Target: a bacterial DUF559 domain-containing protein, possibly a single domain of it: MKENLKNLIKVTVRNLRKNQTKAEAKLWEALRGRQLQGKKFLRQFPIVFKWQNRERFIIADFYCHGAKLVVELDGGIHEQQKEYDELRDYVLKSLGLKVLRITNETIENDFEKALALIAFQLEK

Starting nanobody, numbered sequentially rather than by an antibody scheme: QVQLVETGGGLVQAGGSLRLSCVASGGTSNIFRMGWFRQAPGKERDFVAGIDFFLEFTYYQDSVKGRFTISRDNAKNTVYLQMNSLKPEDTAVYYCKAGRDPSRSFVTGDAVWGRGTLVTVSS

Folding the sequences together gives this model.
């Protein structure tokens, strides 16, 4: 991985962790420290891939390596950027990763459901 | 410091066409996407079209898909919005936006805005 890309990833991750949303903070507090089924989750995790012979990256909201699971929080903007979200999901799935999208509404209003959805994916 | 200047707005009859331009200047090395938003009188600013320089991908709001085309010149500092089959409901101030976050959506990422250019579509 090129040194310029490493630095861009580092700055991007730092900024995202520093400026997390309420929903991100709430879910992280429940996932960190292997609290959900003993699985290790990382937040704002960089996933590097090649696109048209160039290295690119996506920052996953939450990632569990042991389950090959990416959890993405949806802030209600998907209507305005549906095509972009479809491309993002395609890339992640092409790398062998499962993608679970959970709305911020579910995190805020039915948190036990959010955790159950994640736990179901971890059983695989 | 990045500055965005929009041009190409004006008055056009329904069914007509316009081409908007957005020129980016100043420290442009960290611009990873550009695009257009619009604000009709009394409404919130809405996304119209985007181009992601990092993933080399274009995307559109459903209401303009098939009528509007976003493109980029070879210099990488200018994007265009070709607007065809214009309708009165397309009347708005059109804003250029330059996104500085390569990993997040254009709508939610860190960005710089232009001052806007007015498009009026008469019936």
């Amino acid at each position: 991985m090129k040194e310029n890309l490493k630095n861009l990833i580092k700055v991007t991750v730092r900024n995202l962790r520093k400026n997390q949303t309420k929903a991100e903070a709430k879910l992280w507090e429940a996932l960190r420290g292997r609290q959900l089924q003993g699985k290790k989750f990382l937040r704002q995790f960089p996933i590097v891939f090649k696109w048209q012979n160039r290295e690119r990256f996506i920052i996953a909201d939450f990632y569990c390596h042991g389950a090959k699971l990416v959890v993405e929080l949806d802030g209600g903007i998907h209507e305005q950027q549906k095509e972009y979200d479809e491309l993002r999901d395609y890339v992640l799935k092409s790398l062998g990763l499962k993608v679970l999208r959970i709305t911020n509404e579910t995190i805020e209003n039915d948190f036990e459901k959010a955790l159950a959805l994640i736990a179901f994916q971890l059983e695989k | 410091q990045v500055q965005l200047v929009e041009t190409g707005g004006g008055l056009v009859q329904a069914g007509g066409s316009l081409r908007l331009s957005c020129v980016a200047s100043g420290g442009t090395s960290n611009i990873f996407r550009m695009g257009w938003f619009r604000q009709a009188p009394g409404k919130e600013r809405d996304f119209v079209a985007g181009i992601d320089f990092f993933l080399e991908f274009t995307y559109y709001q459903d209401s303009v898909k098939g009528r509007f085309t976003i493109s980029r010149d070879n210099a990488k500092n200018t994007v265009y919005l070709q607007m065809n089959s214009l309708k009165p409901e397309d009347t708005a101030v059109y804003y250029c936006k330059a996104g500085r976050d390569p990993s997040r959506s254009f709508v939610t990422g860190d960005a710089v805005w232009g001052r806007g250019t007015l498009v009026t579509v008469s019936s």

All structures and binding effects here are computed predictions, not experimental findings.

## Mutant 1

Problem: Would you expect Ser103Gly in CDR3 to help the nanobody engage the target?

Solution: Yes, it should help, and it becomes the current lead. Ser103 rests against target Phe57 and Ile59. Glycine gives up that packing but forms a backbone-to-backbone hydrogen bond with Ile59, keeping the backbone bond to target Arg88. Removing the side chain probably lets the loop approach the target's strand. Binder Phe54 also reaches target Leu5.

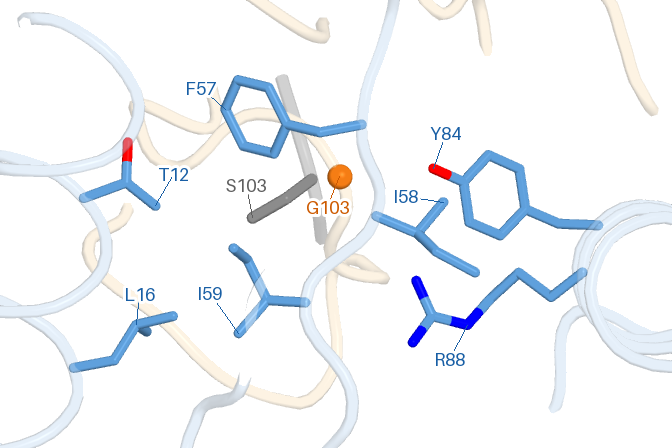
Ser103Gly near target Phe57, Ile59 and Arg88, with the old side chain gray, the new orange and target residues blue. In every panel, a dashed line is a polar contact in that particular model; the discussion ignores those that don't recur across predictions.

## Mutant 2

Problem: Any binding benefit from Arg33Phe in CDR1?

Solution: None, it's a predicted liability. Arg33 hydrogen-bonds to Tyr84 on a target helix and lies against it. Phenylalanine cannot make that bond and finds no lasting contact. Binder Asp52 also loses its hold on Tyr84, which a new bond to that residue from the binder's Arg104 backbone apparently cannot offset.

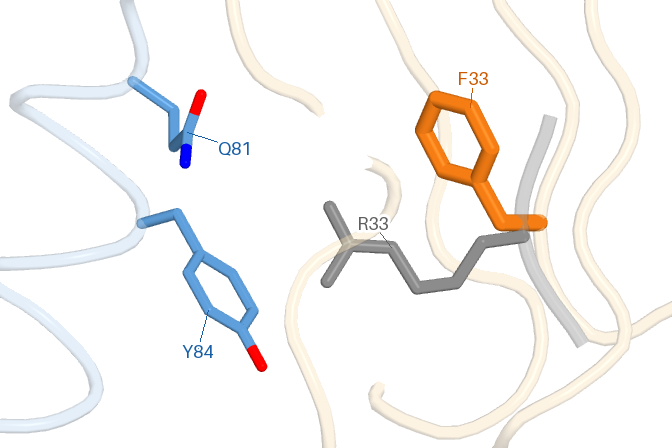
Arg33Phe beside target Gln81 and Tyr84.

## Mutant 3

Problem: Is Asp52Trp + Pro102Thr + Arg104Val likely to hurt the interaction?

Solution: Yes, it likely hurts badly, leaving no reliable binding mode. In the current lead, CDR2's Asp52 hydrogen-bonds to target Tyr84. In CDR3, Pro102 touches target Leu8, Thr12 and Phe57, while Arg104 forms salt bridges with target Glu24 and Asp61. Valine cannot pair with those acids, but the blame cannot be assigned to one mutation.

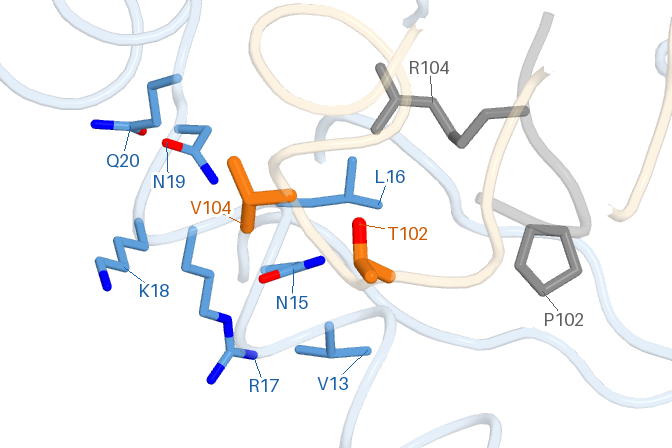
Arg104Val + Pro102Thr laid onto the earlier pose, near target Asn15, Leu16 and Asn19.

## Mutant 4

Problem: Is the Arg33Pro variant an improvement over the current lead?

Solution: No, it's a large predicted step backward, with no dependable placement on the target. Like phenylalanine, proline cannot supply Arg33's hydrogen bond to target Tyr84. Its ring may also distort the backbone of CDR1.

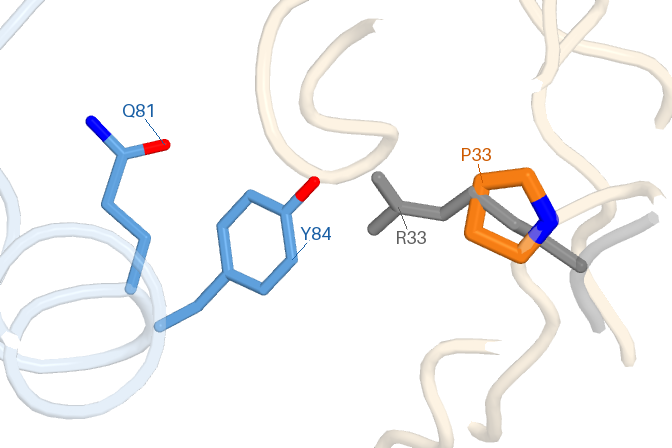
Arg33Pro beside target Gln81 and Tyr84.

## Mutant 5

Problem: Would you expect Phe57His in CDR2 to aid engagement?

Solution: No, it should hinder it severely, and the modelled complex becomes uncertain. Binder Phe57 covers Glu83, Tyr84 and Leu87 along a target helix. Histidine is smaller and more polar, probably a poor match for this largely nonpolar contact.

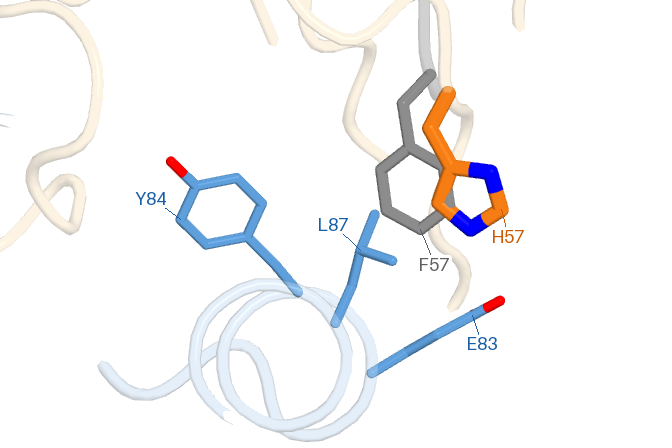
Phe57His beside target Glu83, Tyr84 and Leu87.

## Mutant 6

Problem: Any binding benefit from Tyr59Leu + Asp101Ser?

Solution: None, the pair is a major predicted liability and yields no trustworthy pose. CDR2's Tyr59 hydrogen-bonds to target Gln81 and lies across Glu83 and Tyr84, while CDR3's Asp101 touches target Leu16. Leucine lacks tyrosine's ring and hydroxyl, a plausible cause, though this mutant cannot separate the two mutations.

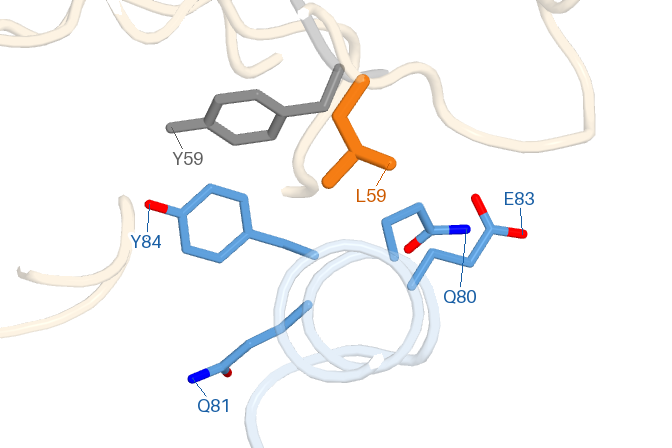
Tyr59Leu beside target Gln81, Glu83 and Tyr84.

## Mutant 7

Problem: Could you tell me whether Phe32Asn + Tyr59Ser is likely to hurt the interaction?

Solution: Yes, it likely does. CDR1's Phe32 leans on target Leu8, a contact that polar asparagine loses. Serine at 59 no longer bonds to target Gln81 and only grazes Glu83 and Tyr84. Binder Asp52 and Phe54 also lose target Tyr84 and Leu5, respectively. Either missing ring could be responsible.

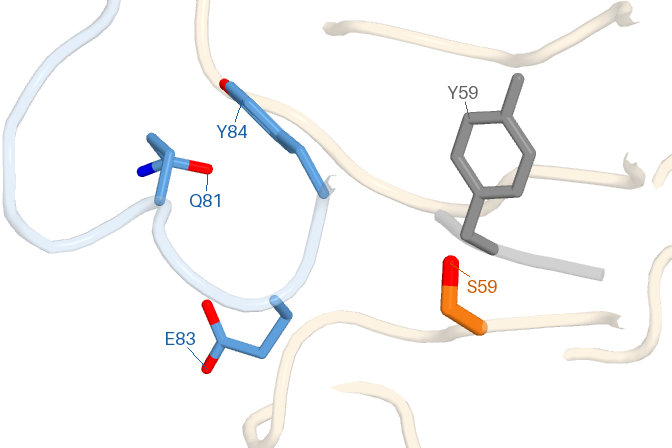
Tyr59Ser beside target Gln81, Glu83 and Tyr84.

## Mutant 8

Problem: Does Ser105Val in CDR3 improve on the current lead?

Solution: No, it's a predicted step backward. Both serine and valine touch target Tyr84, and binder Leu55 loses its packing against target Trp51. The contacts offer no clear explanation, though valine may be ill suited to the polar surroundings.

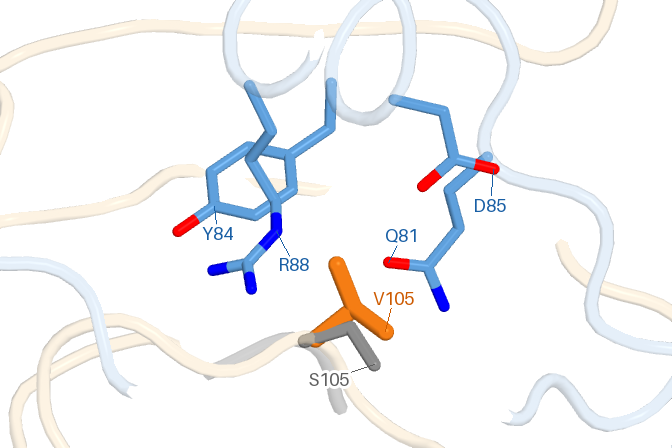
Ser105Val among target Gln81, Tyr84, Asp85 and Arg88.

## Mutant 9

Problem: Would you expect Pro102Ala to help the binder engage?

Solution: No, it should hinder engagement. Proline spans target Leu8, Thr12 and Phe57, whereas alanine reaches only Phe57. The ring probably both fills this patch and steadies CDR3.

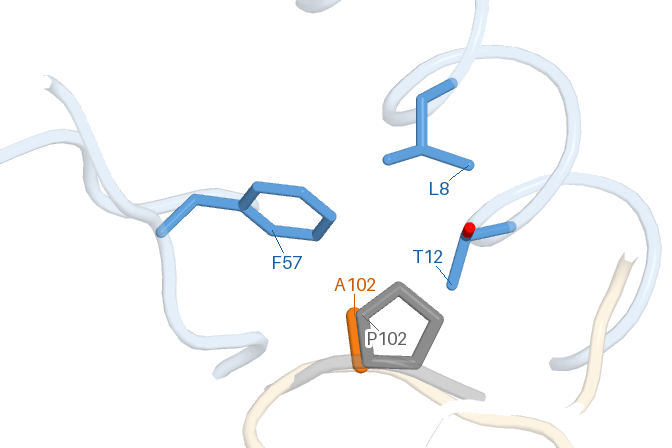
Pro102Ala beside target Leu8, Thr12 and Phe57.

## Mutant 10

Problem: Any binding benefit from Phe57Leu?

Solution: None, it's a predicted liability. Leucine keeps target Tyr84 and Leu87 but loses Glu83. Elsewhere, binder Leu55 loses its packing against target Trp51, and binder Arg104 gains a backbone bond to Tyr84. Since histidine fares worse still, the site seems to favor both hydrophobicity and a broad ring.

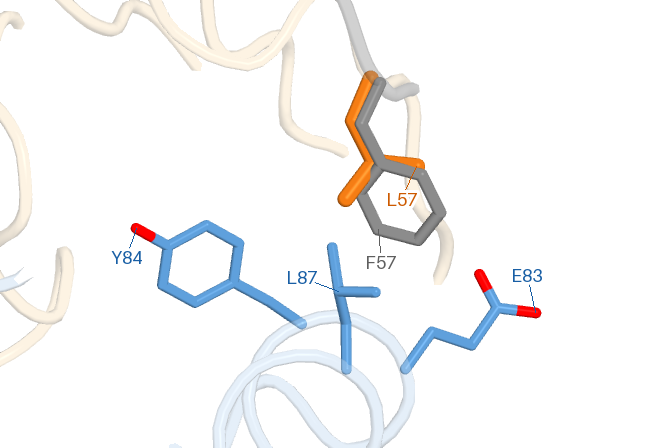
Phe57Leu beside target Glu83, Tyr84 and Leu87.

## Mutant 11

Problem: Is Phe54Leu + Tyr59Lys in CDR2 likely to hurt the interaction?

Solution: Yes, it likely hurts greatly, and no convincing complex emerges. Binder Phe54 nestles against target Leu5, Arg56 and Phe57, and Tyr59 covers target Gln81, Glu83 and Tyr84. Both flat rings are removed together. Every mutant replacing Tyr59 fares poorly, but each carries another mutation.

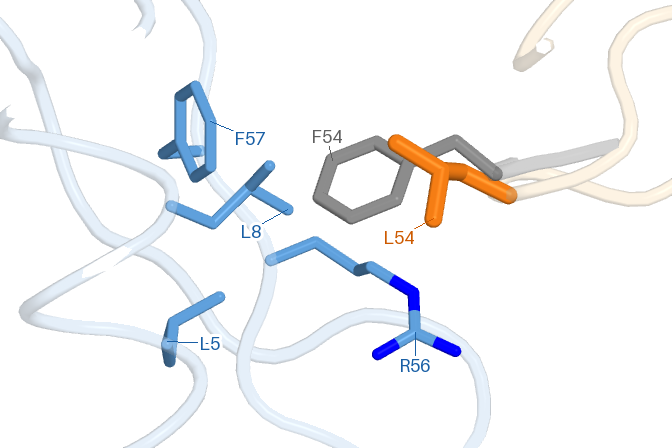
Phe54Leu laid onto the earlier pose, near target Leu5, Arg56 and Phe57.

## Mutant 12

Problem: Is the Arg104Lys variant an improvement over the current lead?

Solution: Yes, it's a predicted improvement and takes over as the current lead. Lysine preserves arginine's salt bridges with target Glu24 and Asp61, its hydrogen bond to Gln44 and its packing against Leu16 and Ile59. Binder Phe47 and Val107 gain contact with target Glu79 and Gly75, respectively. The slimmer charged tip may let the binder settle better, although the local contacts don't explain the gain.

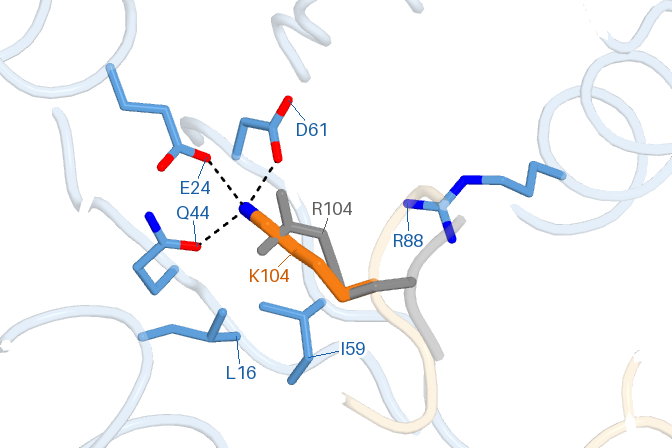
Arg104Lys among target Leu16, Glu24, Gln44, Ile59 and Asp61.

## Mutant 13

Problem: Would you expect Asp52Leu + Gly103Arg + Val107Trp to aid engagement?

Solution: No, it should hinder it severely, leaving the binder's placement unresolved. Leucine cannot reproduce Asp52's hydrogen bond to target Tyr84. Arginine adds bulk where Gly103 bonds to the backbone of target Ile59, as does tryptophan where Val107 meets target Gly75. Any of these could contribute.

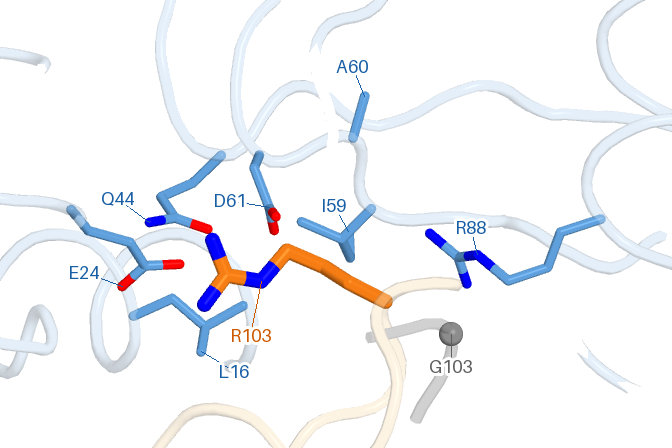
Gly103Arg laid onto the earlier pose, near target Ile59, Asp61 and Arg88.

## Mutant 14

Problem: Any binding benefit from Arg33Lys + Asp101Ser?

Solution: Yes, a predicted benefit, and both mutations enter the current lead. Unlike phenylalanine or proline, lysine keeps the hydrogen bond to target Tyr84. Serine only brushes target Leu16, which aspartate rests against. Binder Lys104 gains a backbone bond to Tyr84, and Ser105 gains packing there. Neither mutation earns sole credit, but tolerance of Ser101 here points to Tyr59Leu as the likelier culprit in mutant 6.

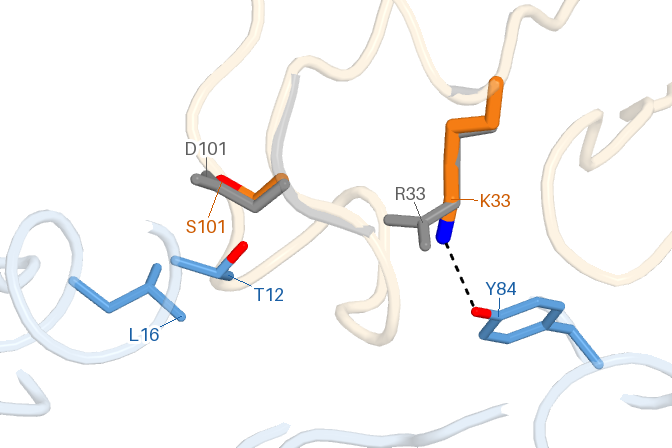
Arg33Lys + Asp101Ser with target Thr12, Leu16 and Tyr84.

## Mutant 15

Problem: Could you tell me whether Gly103Ala + Phe106His + Thr108Ile in CDR3 is likely to hurt the interaction?

Solution: Yes, it likely hurts considerably. Alanine retains glycine's backbone bonds and adds contact with target Phe57 and Ile58. Residue 106 shifts from target Gln81 to Tyr84. Isoleucine loses Thr108's hydrogen bond to target Asp61 and its contact with Glu24. That polar loss may matter, as may crowding at 103, but neither is isolated.

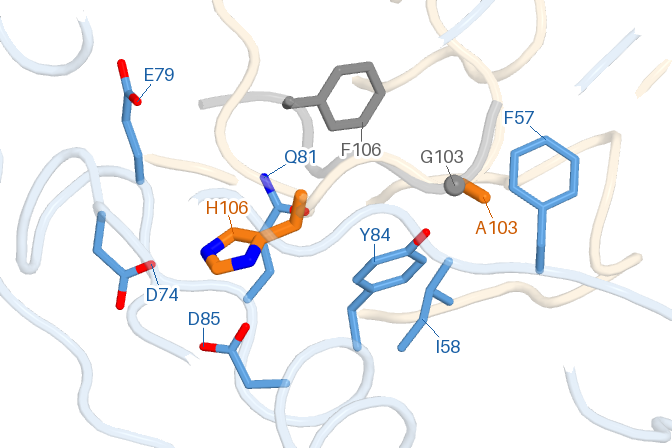
Gly103Ala + Phe106His near target Phe57, Ile58, Gln81 and Tyr84.

## Mutant 16

Problem: Does Ser101Phe + Ser105Lys + Ala111Gly in CDR3 improve on the current lead?

Solution: Yes, it's a predicted improvement, and all three mutations are kept. Phenylalanine lies against target Asn15 and Leu16, where serine hardly reaches. Residue 105 still touches target Tyr84 but now forms salt bridges with Asp74 and Asp85, which valine cannot do, despite the like charge of target Arg101 nearby. Residue 111 makes no lasting contact either way.

Binder Phe106 and Thr108 gain hydrogen bonds to target Gln81 and Glu79, respectively, while Lys33 loses its bond to Tyr84 and Val107 leaves Asp74 and Gly75. The new packing and charge pairing plausibly outweigh those losses, though individual contributions are unknown.

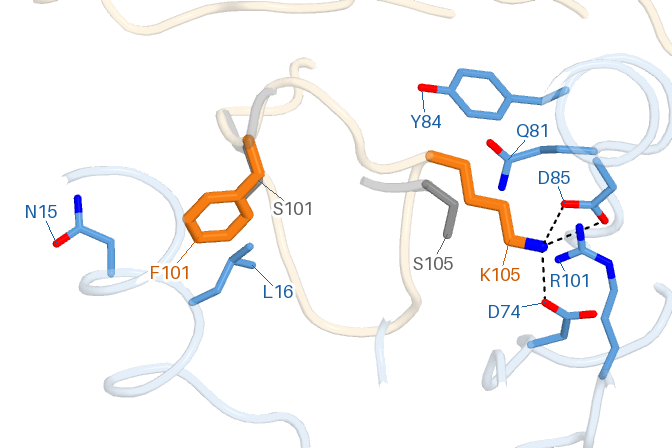
Ser105Lys + Ser101Phe with target Asn15, Leu16, Asp74, Asp85 and Arg101.

## What the predictions favor

The best design carries Arg33Lys + Ser103Gly + Arg104Lys + Asp101Phe + Ser105Lys + Ala111Gly. It has a confidently modelled interface and is predicted to bind far better than the start.

Final sequence: QVQLVETGGGLVQAGGSLRLSCVASGGTSNIFKMGWFRQAPGKERDFVAGIDFFLEFTYYQDSVKGRFTISRDNAKNTVYLQMNSLKPEDTAVYYCKAGRFPGKKFVTGDGVWGRGTLVTVSS

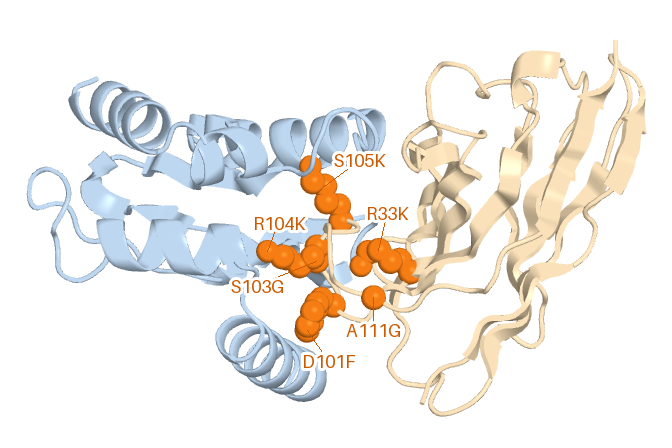
The final complex, with the target pale blue, the binder pale orange and side chains differing from the start as orange spheres.

The predictions favor surrounding target Tyr84 and its helix with binder Phe57, Tyr59 and hydrogen-bonding Asp52. They favor nonpolar rings at binder positions 32, 54 and 102 against the patch formed by target Leu5, Leu8 and Phe57, and probably another at 101 against Leu16. Glycine suits 103, where the backbone pairs with target Ile59. Lysines at 104 and 105 complement target Asp61, Asp74 and Asp85, while a long, positive side chain seems preferred at 33.

The predictions disfavor phenylalanine or proline at 33, histidine or leucine at 57, alanine at 102 and valine at 105. Combined mutants also suggest, less certainly, avoiding bulk at 103, replacement of Tyr59 and nonpolar residues at 52, 104 and 108.